Reading a minibinder's interface with PadR

The surface we are looking at has two parts: a helical face, where tyrosines sit among small polar and charged side chains, and a neighbouring stretch of strands rich in lysine and arginine. It belongs to our target, a PadR family transcriptional regulator from the Terrabacteria group, and a 90-residue minibinder covers it.

Here is the target: MNTISSDVIRGYIDTIILFLLLNGPSYGYAISKEIREKSDDKYVIKETTLYSAFSRMQKNGYIQSYAGQAENGKKRTYYTITDEGRRHYRDKCEEWVLTKDVIERFITEE

And here is the starting binder: SISLEEAIERIKNAKSLDEAKSIALAFMLANKNASQEEKEKYADELADAALKTFGYRELGVPESEEGVELSYSTEIQEAAVYIFDLAKTV

In silico complex, binder last:
Amino acid sequence: MNTISSDVIRGYIDTIILFLLLNGPSYGYAISKEIREKSDDKYVIKETTLYSAFSRMQKNGYIQSYAGQAENGKKRTYYTITDEGRRHYRDKCEEWVLTKDVIERFITEE
Amino acid sequence: SISLEEAIERIKNAKSLDEAKSIALAFMLANKNASQEEKEKYADELADAALKTFGYRELGVPESEEGVELSYSTEIQEAAVYIFDLAKTV
Repeated sequence: MNTISSDVIRGYIDTIILFLLLNGPSYGYAISKEIREKSDDKYVIKETTLYSAFSRMQKNGYIQSYAGQAENGKKRTYYTITDEGRRHYRDKCEEWVLTKDVIERFITEE
Repeated sequence: SISLEEAIERIKNAKSLDEAKSIALAFMLANKNASQEEKEKYADELADAALKTFGYRELGVPESEEGVELSYSTEIQEAAVYIFDLAKTV
């Protein structure tokens, strides 16, 4: 088993969630499932971490929530990315490019 | 002073989100001198207990039921975040 440490991923949790919201609204279970699947099981986000990130990003204006319904008729909270959230995502992508460039100068893989 | 396991059990038996929040707050205050790492662990486990307990109740199914897709109302999410954040405020 090879999973990413929480210390390493902590700075990018919000960015990962914003990526998943770029093409439309989603909800907690779907986002959690997509994180696991897209990371090839290398990152399984805890639900408490996920909802804490939603709360933080709502306070910062990066996402909004609204009430909707699941296919079974039960209530579900949906999240959508804002224009500010899209800008933040792009800024973090640029930050990652710089971060990767700096770190790779000190790490030998081969 | 009660153990984390006893606090979790009390949350599982709480009759309301407000009661669950009160149980978590009392536990965290009793353990306010724990290391920051320990407080984060405690708050995370208490928040998870509240989230799952009330999520299953909202669906009307027992926690023993397999394959349940939990979806949490705003009230349940806010309570869990409150408990999770106690590690920073206590």

All structures and effects on binding here are computed, so take them as plausible estimates rather than measurements.

The binder makes contact through helix 3, helix 4 and the loop between them. Each trial swaps one or more residues in the best design so far, which we call the incumbent.

Trial 1 swaps A to Y at position 47, Q to T at position 77 and V to T at position 81. On helix 3, A47 just grazes target T48. On helix 4, Q77 lies against target Y51 and hydrogen-bonds to target Y79, while V81 rests on target Y51 and S55. Predicted affinity falls sharply. No reliable pose emerges, and we cannot divide the blame among the swaps.

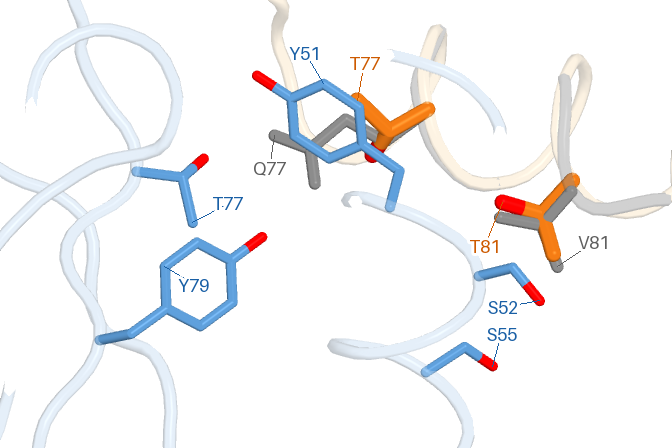
Q to T at position 77 and V to T at position 81, laid onto the earlier pose near target Y51, S55 and Y79, with old side chains gray, new ones orange and target residues blue. In every panel, a dashed line is a polar contact in that particular model; a bond that most other predictions lack is treated as absent in the text.

Trial 2 swaps E to V at position 69, in the loop. The glutamate leans on target Y29 and forms a salt bridge with target R76. The prediction places this variant far below the incumbent, with no dependable pose. Valine cannot pair with arginine, so the lost charge is a likely contributor.

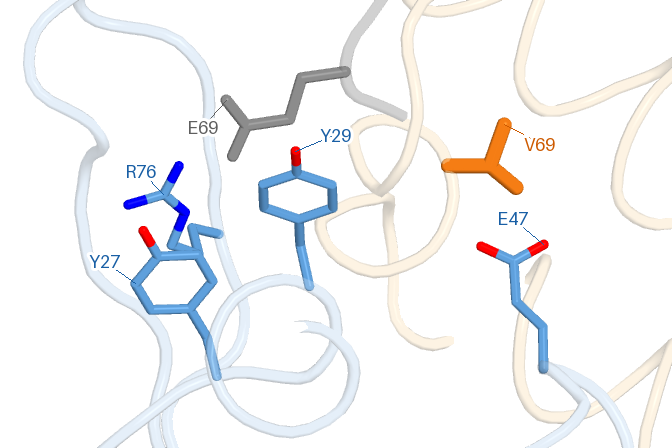
E to V at position 69, laid onto the earlier pose near target Y29 and R76.

Trial 3 swaps L to Y at position 59, on helix 3. The leucine nestles against target K74 and shares a backbone hydrogen bond with it. Modelled affinity turns out lower. The binder's placement is uncertain, though a rigid ring may fit less easily beside that lysine.

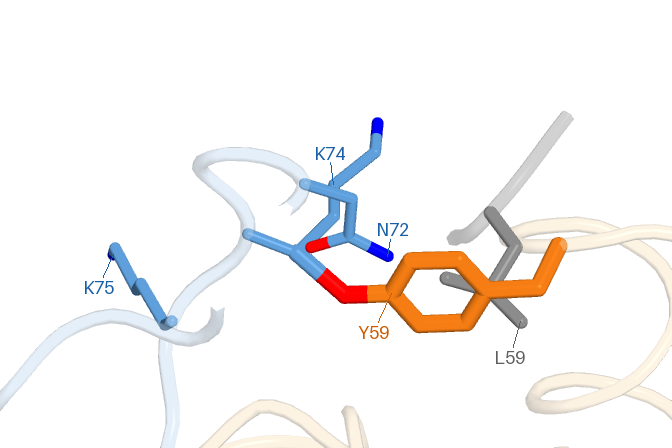
L to Y at position 59, with target N72, K74 and K75.

Trial 4 swaps E to F at position 69, Q to I at position 77 and F to T at position 84. The old residues touch, respectively, target Y29 and R76, target Y51 and Y79, and target T48 and S52. The predicted complex is about as tight as before, so the incumbent stays.

The pose shifts, however. Binder F69 settles among target G28, Y29, S32, E47 and L50, I77 meets target Y51, and T84 hardly reaches the target. Binder E66 takes over the contacts with target Y29 and R76, which may compensate for losing E69.

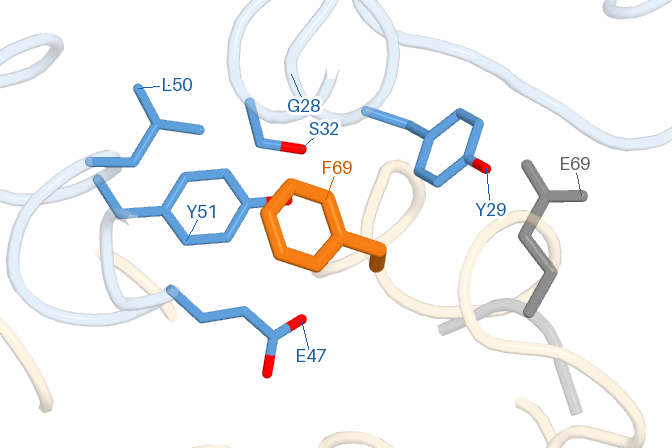
E to F at position 69 among target Y29, S32, E47 and L50, with the old binder laid onto the new pose.

Trial 5 swaps L to E at position 59, E to D at position 69 and Y to W at position 72. L59 touches target K74, and E69 touches target Y29 and R76. The loop's Y72 lies against target E47 and Y51, hydrogen-bonding to the former. Computed affinity drops steeply, and no clear pose remains. Aspartate's shorter reach or the missing tyrosine hydroxyl could matter, but nothing isolates either.

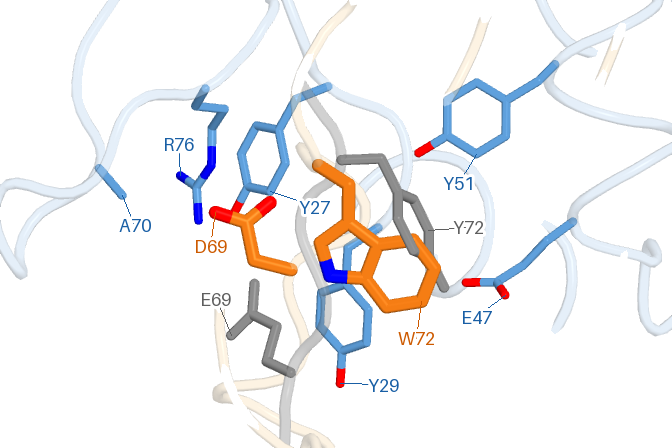
E to D at position 69 and Y to W at position 72, laid onto the earlier pose near target Y29, E47, Y51 and R76.

Trial 6 swaps Q to M at position 77, where glutamine contacts target Y51 and Y79. The calculation puts it far below the incumbent, without a trustworthy pose. Losing the hydrogen bond may be only part of the story, since isoleucine also lacks it in trial 4. Methionine's long, flexible shape may suit the site poorly.

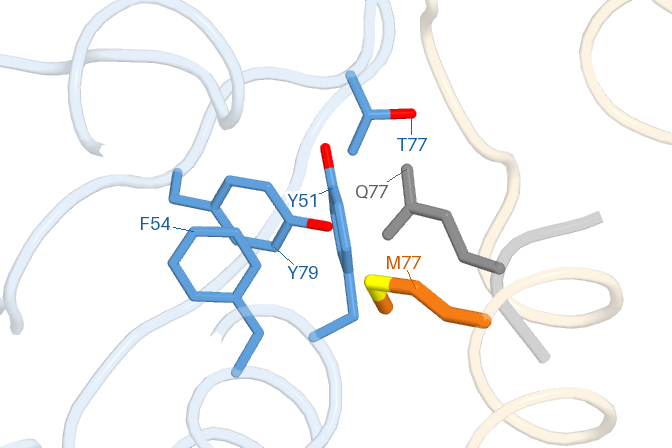
Q to M at position 77, with target Y51, F54, T77 and Y79.

Trial 7 swaps F to L at position 84, where helix 4 sets a ring against target T48 and S52. Predicted affinity comes out higher, and this becomes the incumbent. L84 keeps the contact with target T48, which binder L51 now touches too. Binder E58 gains a backbone hydrogen bond with target K74, while V81 leaves target Y51. Perhaps a smaller hydrophobic group lets the helices settle more comfortably.

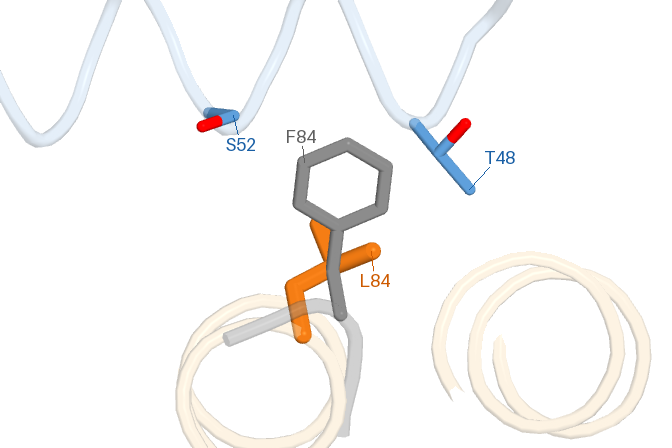
F to L at position 84, with target T48 and S52.

Trial 8 swaps L to S at position 51, E to W at position 58 and Q to Y at position 77. L51 sits against target E47 and T48, E58 bonds to target K74, and Q77 meets target Y51 and Y79. The complex is expected to be much looser than the incumbent's. Without a credible pose, the contacts cannot tell us why.

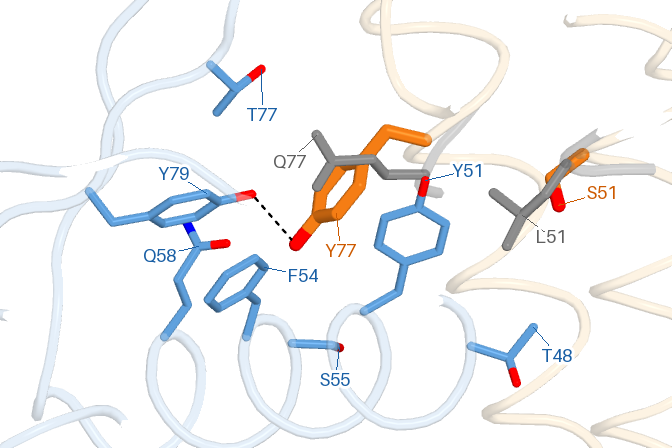
Q to Y at position 77 and L to S at position 51, with target T48, Y51 and Y79.

Trial 9 swaps only Q to F at position 77, again beside target Y51 and Y79. Modelled affinity falls a long way, and the pose is unresolved. A plausible reading is that the ring is too bulky for the space by those tyrosines.

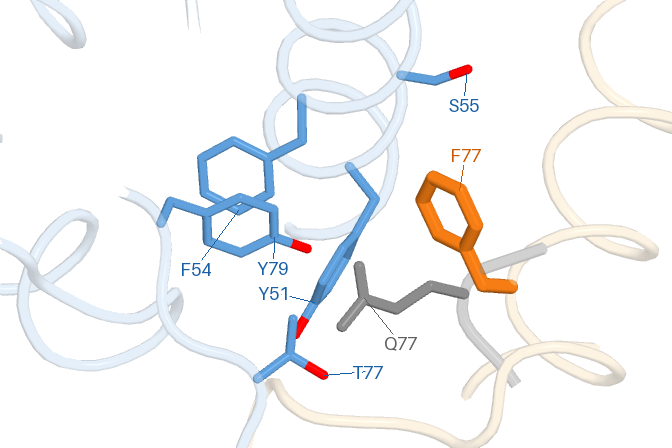
Q to F at position 77, with target Y51, F54 and Y79.

Trial 10 swaps A to L at position 47, where alanine only brushes target T48. The prediction ranks it far beneath the incumbent and offers no firm pose. A light contact need not mean spare room: a small residue here probably lets helix 3 approach the target.

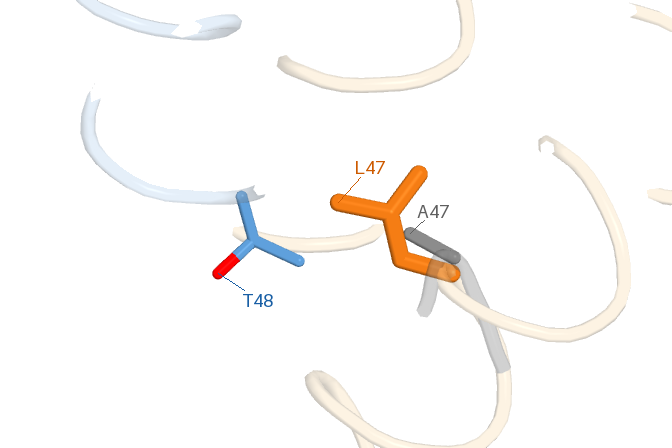
A to L at position 47, with target T48.

Trial 11 swaps E to Q at position 58, L to M at position 70 and L to H at position 84. E58 has its backbone bond with target K74, the loop's L70 skims target Y29 and E47, and L84 rests on target T48. Computed affinity turns out much lower, with no settled pose. Polar histidine may be a poor substitute for leucine, though any of the three could be responsible.

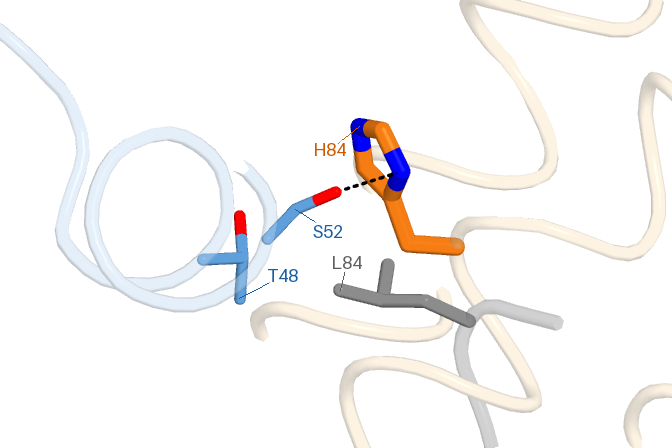
L to H at position 84, with target T48 and S52.

Trial 12 swaps L to N at position 51, E to D at position 58 and E to W at position 69. Their target partners are E47 and T48 for the first, K74 for the second, and Y29 and R76 for the third. The predicted complex is far looser, and its geometry is unclear. The lost salt bridge is one suspect among several.

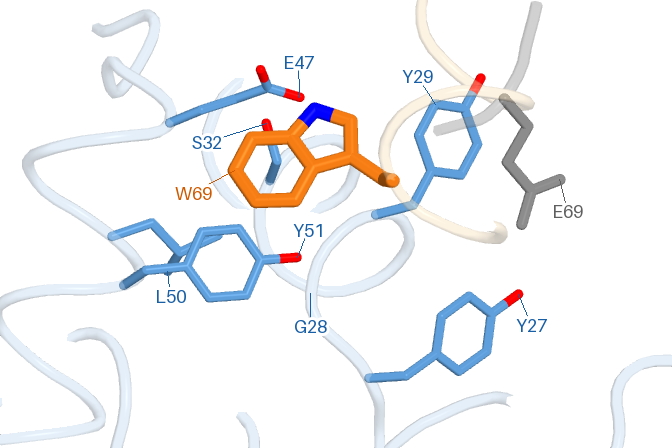
E to W at position 69, laid onto the earlier pose near target Y29, E47 and Y51.

Trial 13 swaps E to S at position 37, T to P at position 74 and Q to I at position 77. E37, on helix 3, has no lasting target contact. T74, early in helix 4, hydrogen-bonds to target T77, and Q77 touches target Y51 and Y79. Predicted affinity rises, and all three swaps pass into the new incumbent.

Binder I77 now fits against target Y51 and T77, and P74 against target K75. Nearby, binder S71 hydrogen-bonds to target R76, while binder S73 and E75 engage target K75, the latter through a salt bridge. Binder L51 and L59 lose some packing. Closer engagement of the strands may explain the gain, but this trial alone credits no single swap.

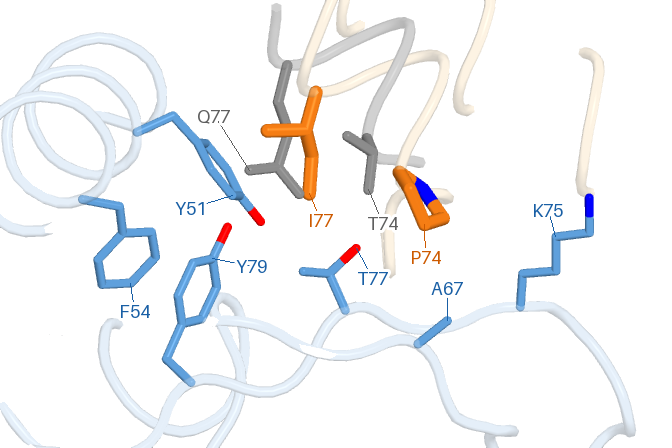
Q to I at position 77 and T to P at position 74, with target Y51, K75, T77 and Y79.

Trial 14 swaps S to E at position 37, where serine has no persistent target partner. The calculation places it about level with the incumbent, so serine stays. Glutamate finds no partner either, suggesting that this position contributed little in trial 13.

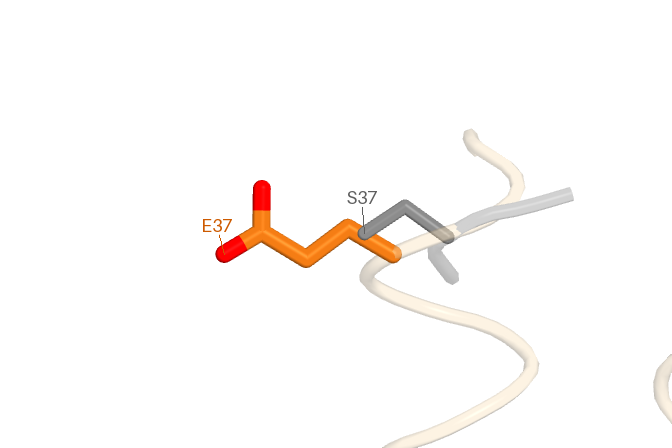
S to E at position 37, with no target residue close enough to draw.

Trial 15 swaps E to Y at position 69, the partner of target Y29 and R76. Modelled affinity comes out lower. Tyrosine still touches target Y29, but the salt bridge disappears, as does the one between binder E75 and target K75. Packing alone apparently does not replace the charge.

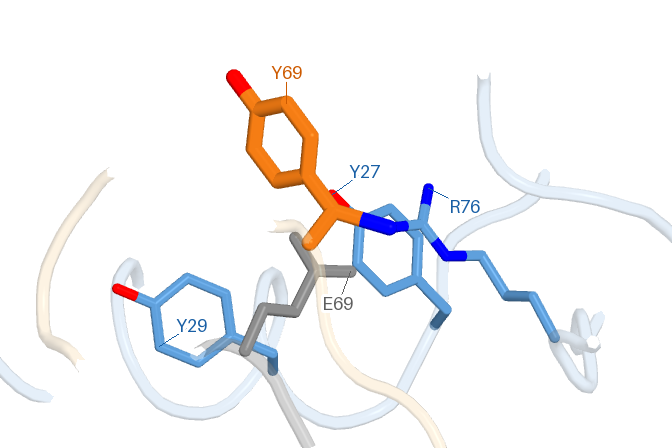
E to Y at position 69 near target Y27, Y29 and R76, with the old binder laid onto the new pose.

Trial 16 swaps E to R at position 69, starting from those same contacts with target Y29 and R76. We get a looser predicted complex. The arginine loses both partners and merely grazes target E47, as we might expect if target R76 repels a second positive charge.

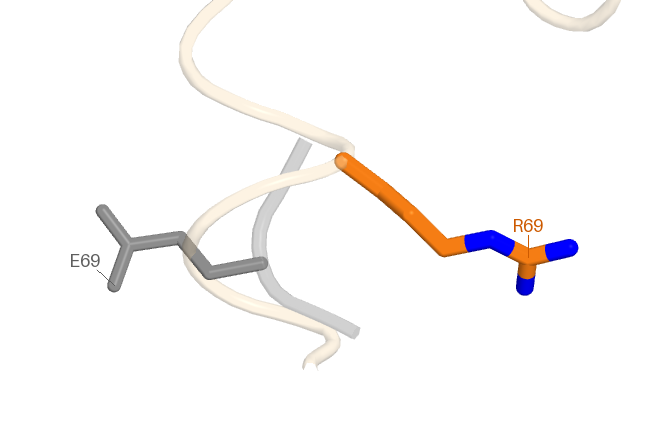
E to R at position 69, with the old binder laid onto the new pose and no target residue close enough to draw.

Trial 17 swaps P to D at position 74, where proline lies against target K75. Computed affinity falls relative to the incumbent. Aspartate makes a backbone hydrogen bond with target T77 but gives up the packing, and perhaps this spot needs some nonpolar surface.

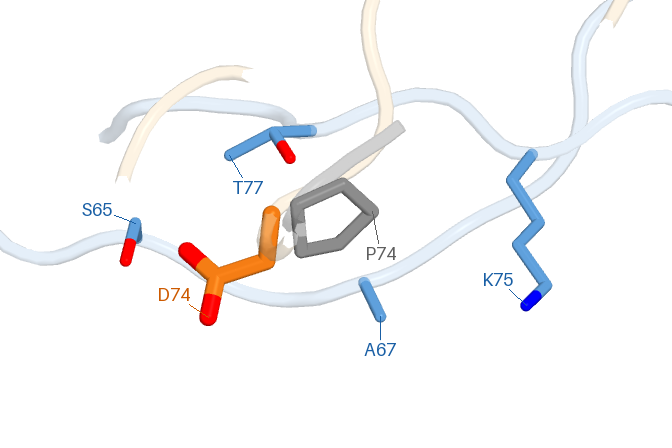
P to D at position 74, with target A67, K75 and T77.

Trial 18 swaps P to T at position 74, replacing the proline beside target K75 with the starting residue. The prediction places it above the incumbent, and it takes over. Binder T74 has a backbone hydrogen bond with target T77 and also presses against target A67 and T77. Threonine's methyl group may supply the packing that aspartate lacks. Elsewhere, binder E58, L59 and S71 gain packing against target K75, K74 and R76, respectively, although other contacts go, including binder E75's salt bridge.

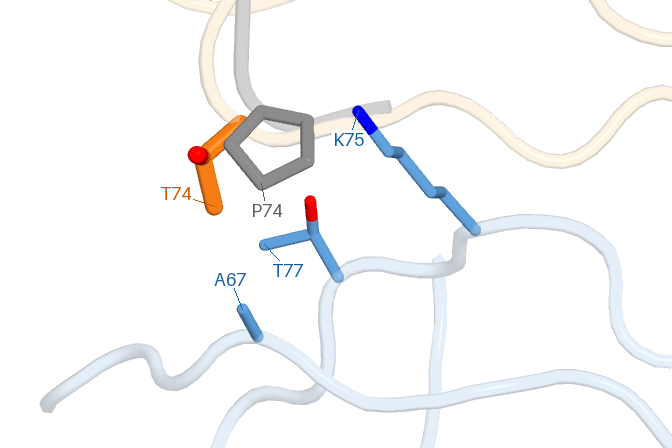
P to T at position 74, with target A67, K75 and T77.

Trial 19 swaps D to H at position 44, E to Q at position 58 and E to L at position 69. On helix 3, D44 pairs with target K46 and hydrogen-bonds to target T48, and E58 lies along target K75. E69 touches target Y27, Y29 and R76. Predicted affinity turns out far lower, with no convincing pose. Removing three acids that face basic residues probably costs attraction, though their shares are unknown.

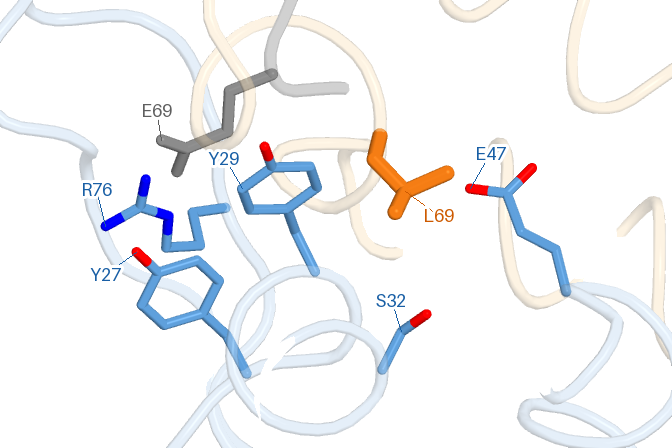
E to L at position 69, laid onto the earlier pose near target Y27, Y29 and R76.

The best design overall comes from trial 18: SISLEEAIERIKNAKSLDEAKSIALAFMLANKNASQSEKEKYADELADAALKTFGYRELGVPESEEGVELSYSTEIIEAAVYILDLAKTV

It is predicted to bind far better than the start, and carries E to S at position 37, Q to I at position 77 and F to L at position 84. Since position 37 seems neutral and threonine outdoes proline at 74, isoleucine is the likeliest source of trial 13's gain.

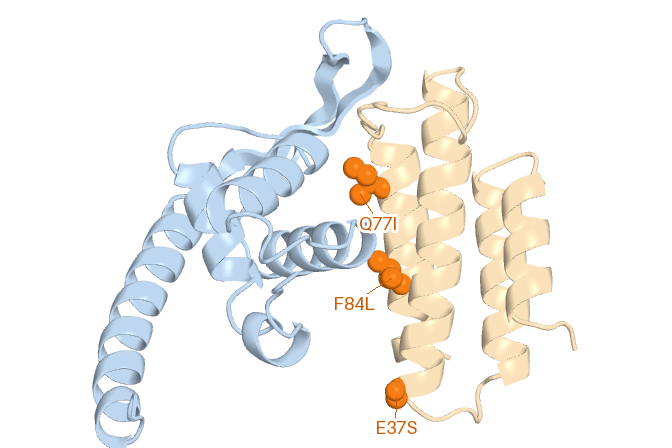
The whole final complex, with the target pale blue, the binder pale orange and side chains that differ from the start as orange spheres.

So what does this target want from a binder? The predictions favor complementary charges: binder D44, E69 and D85 facing target K46, R76 and K59, and binder K52 facing target E47. Of these, only E69 is tested alone, and valine, tyrosine and arginine all fare worse. The modelled loop also holds on through S71, at target R76, and Y72, at target E47, Y51 and T77.

Along the binder's helices, the predictions favor modest side chains that fit closely: isoleucine at 77 against target Y51, leucine at 84 against target T48, threonine at 74 against target A67 and T77, and leucine at 59 against target K74. They advise against enlarging A47, putting methionine or an aromatic ring at 77, tyrosine at 59 or aspartate at 74, and leaving target R76 without an acidic partner.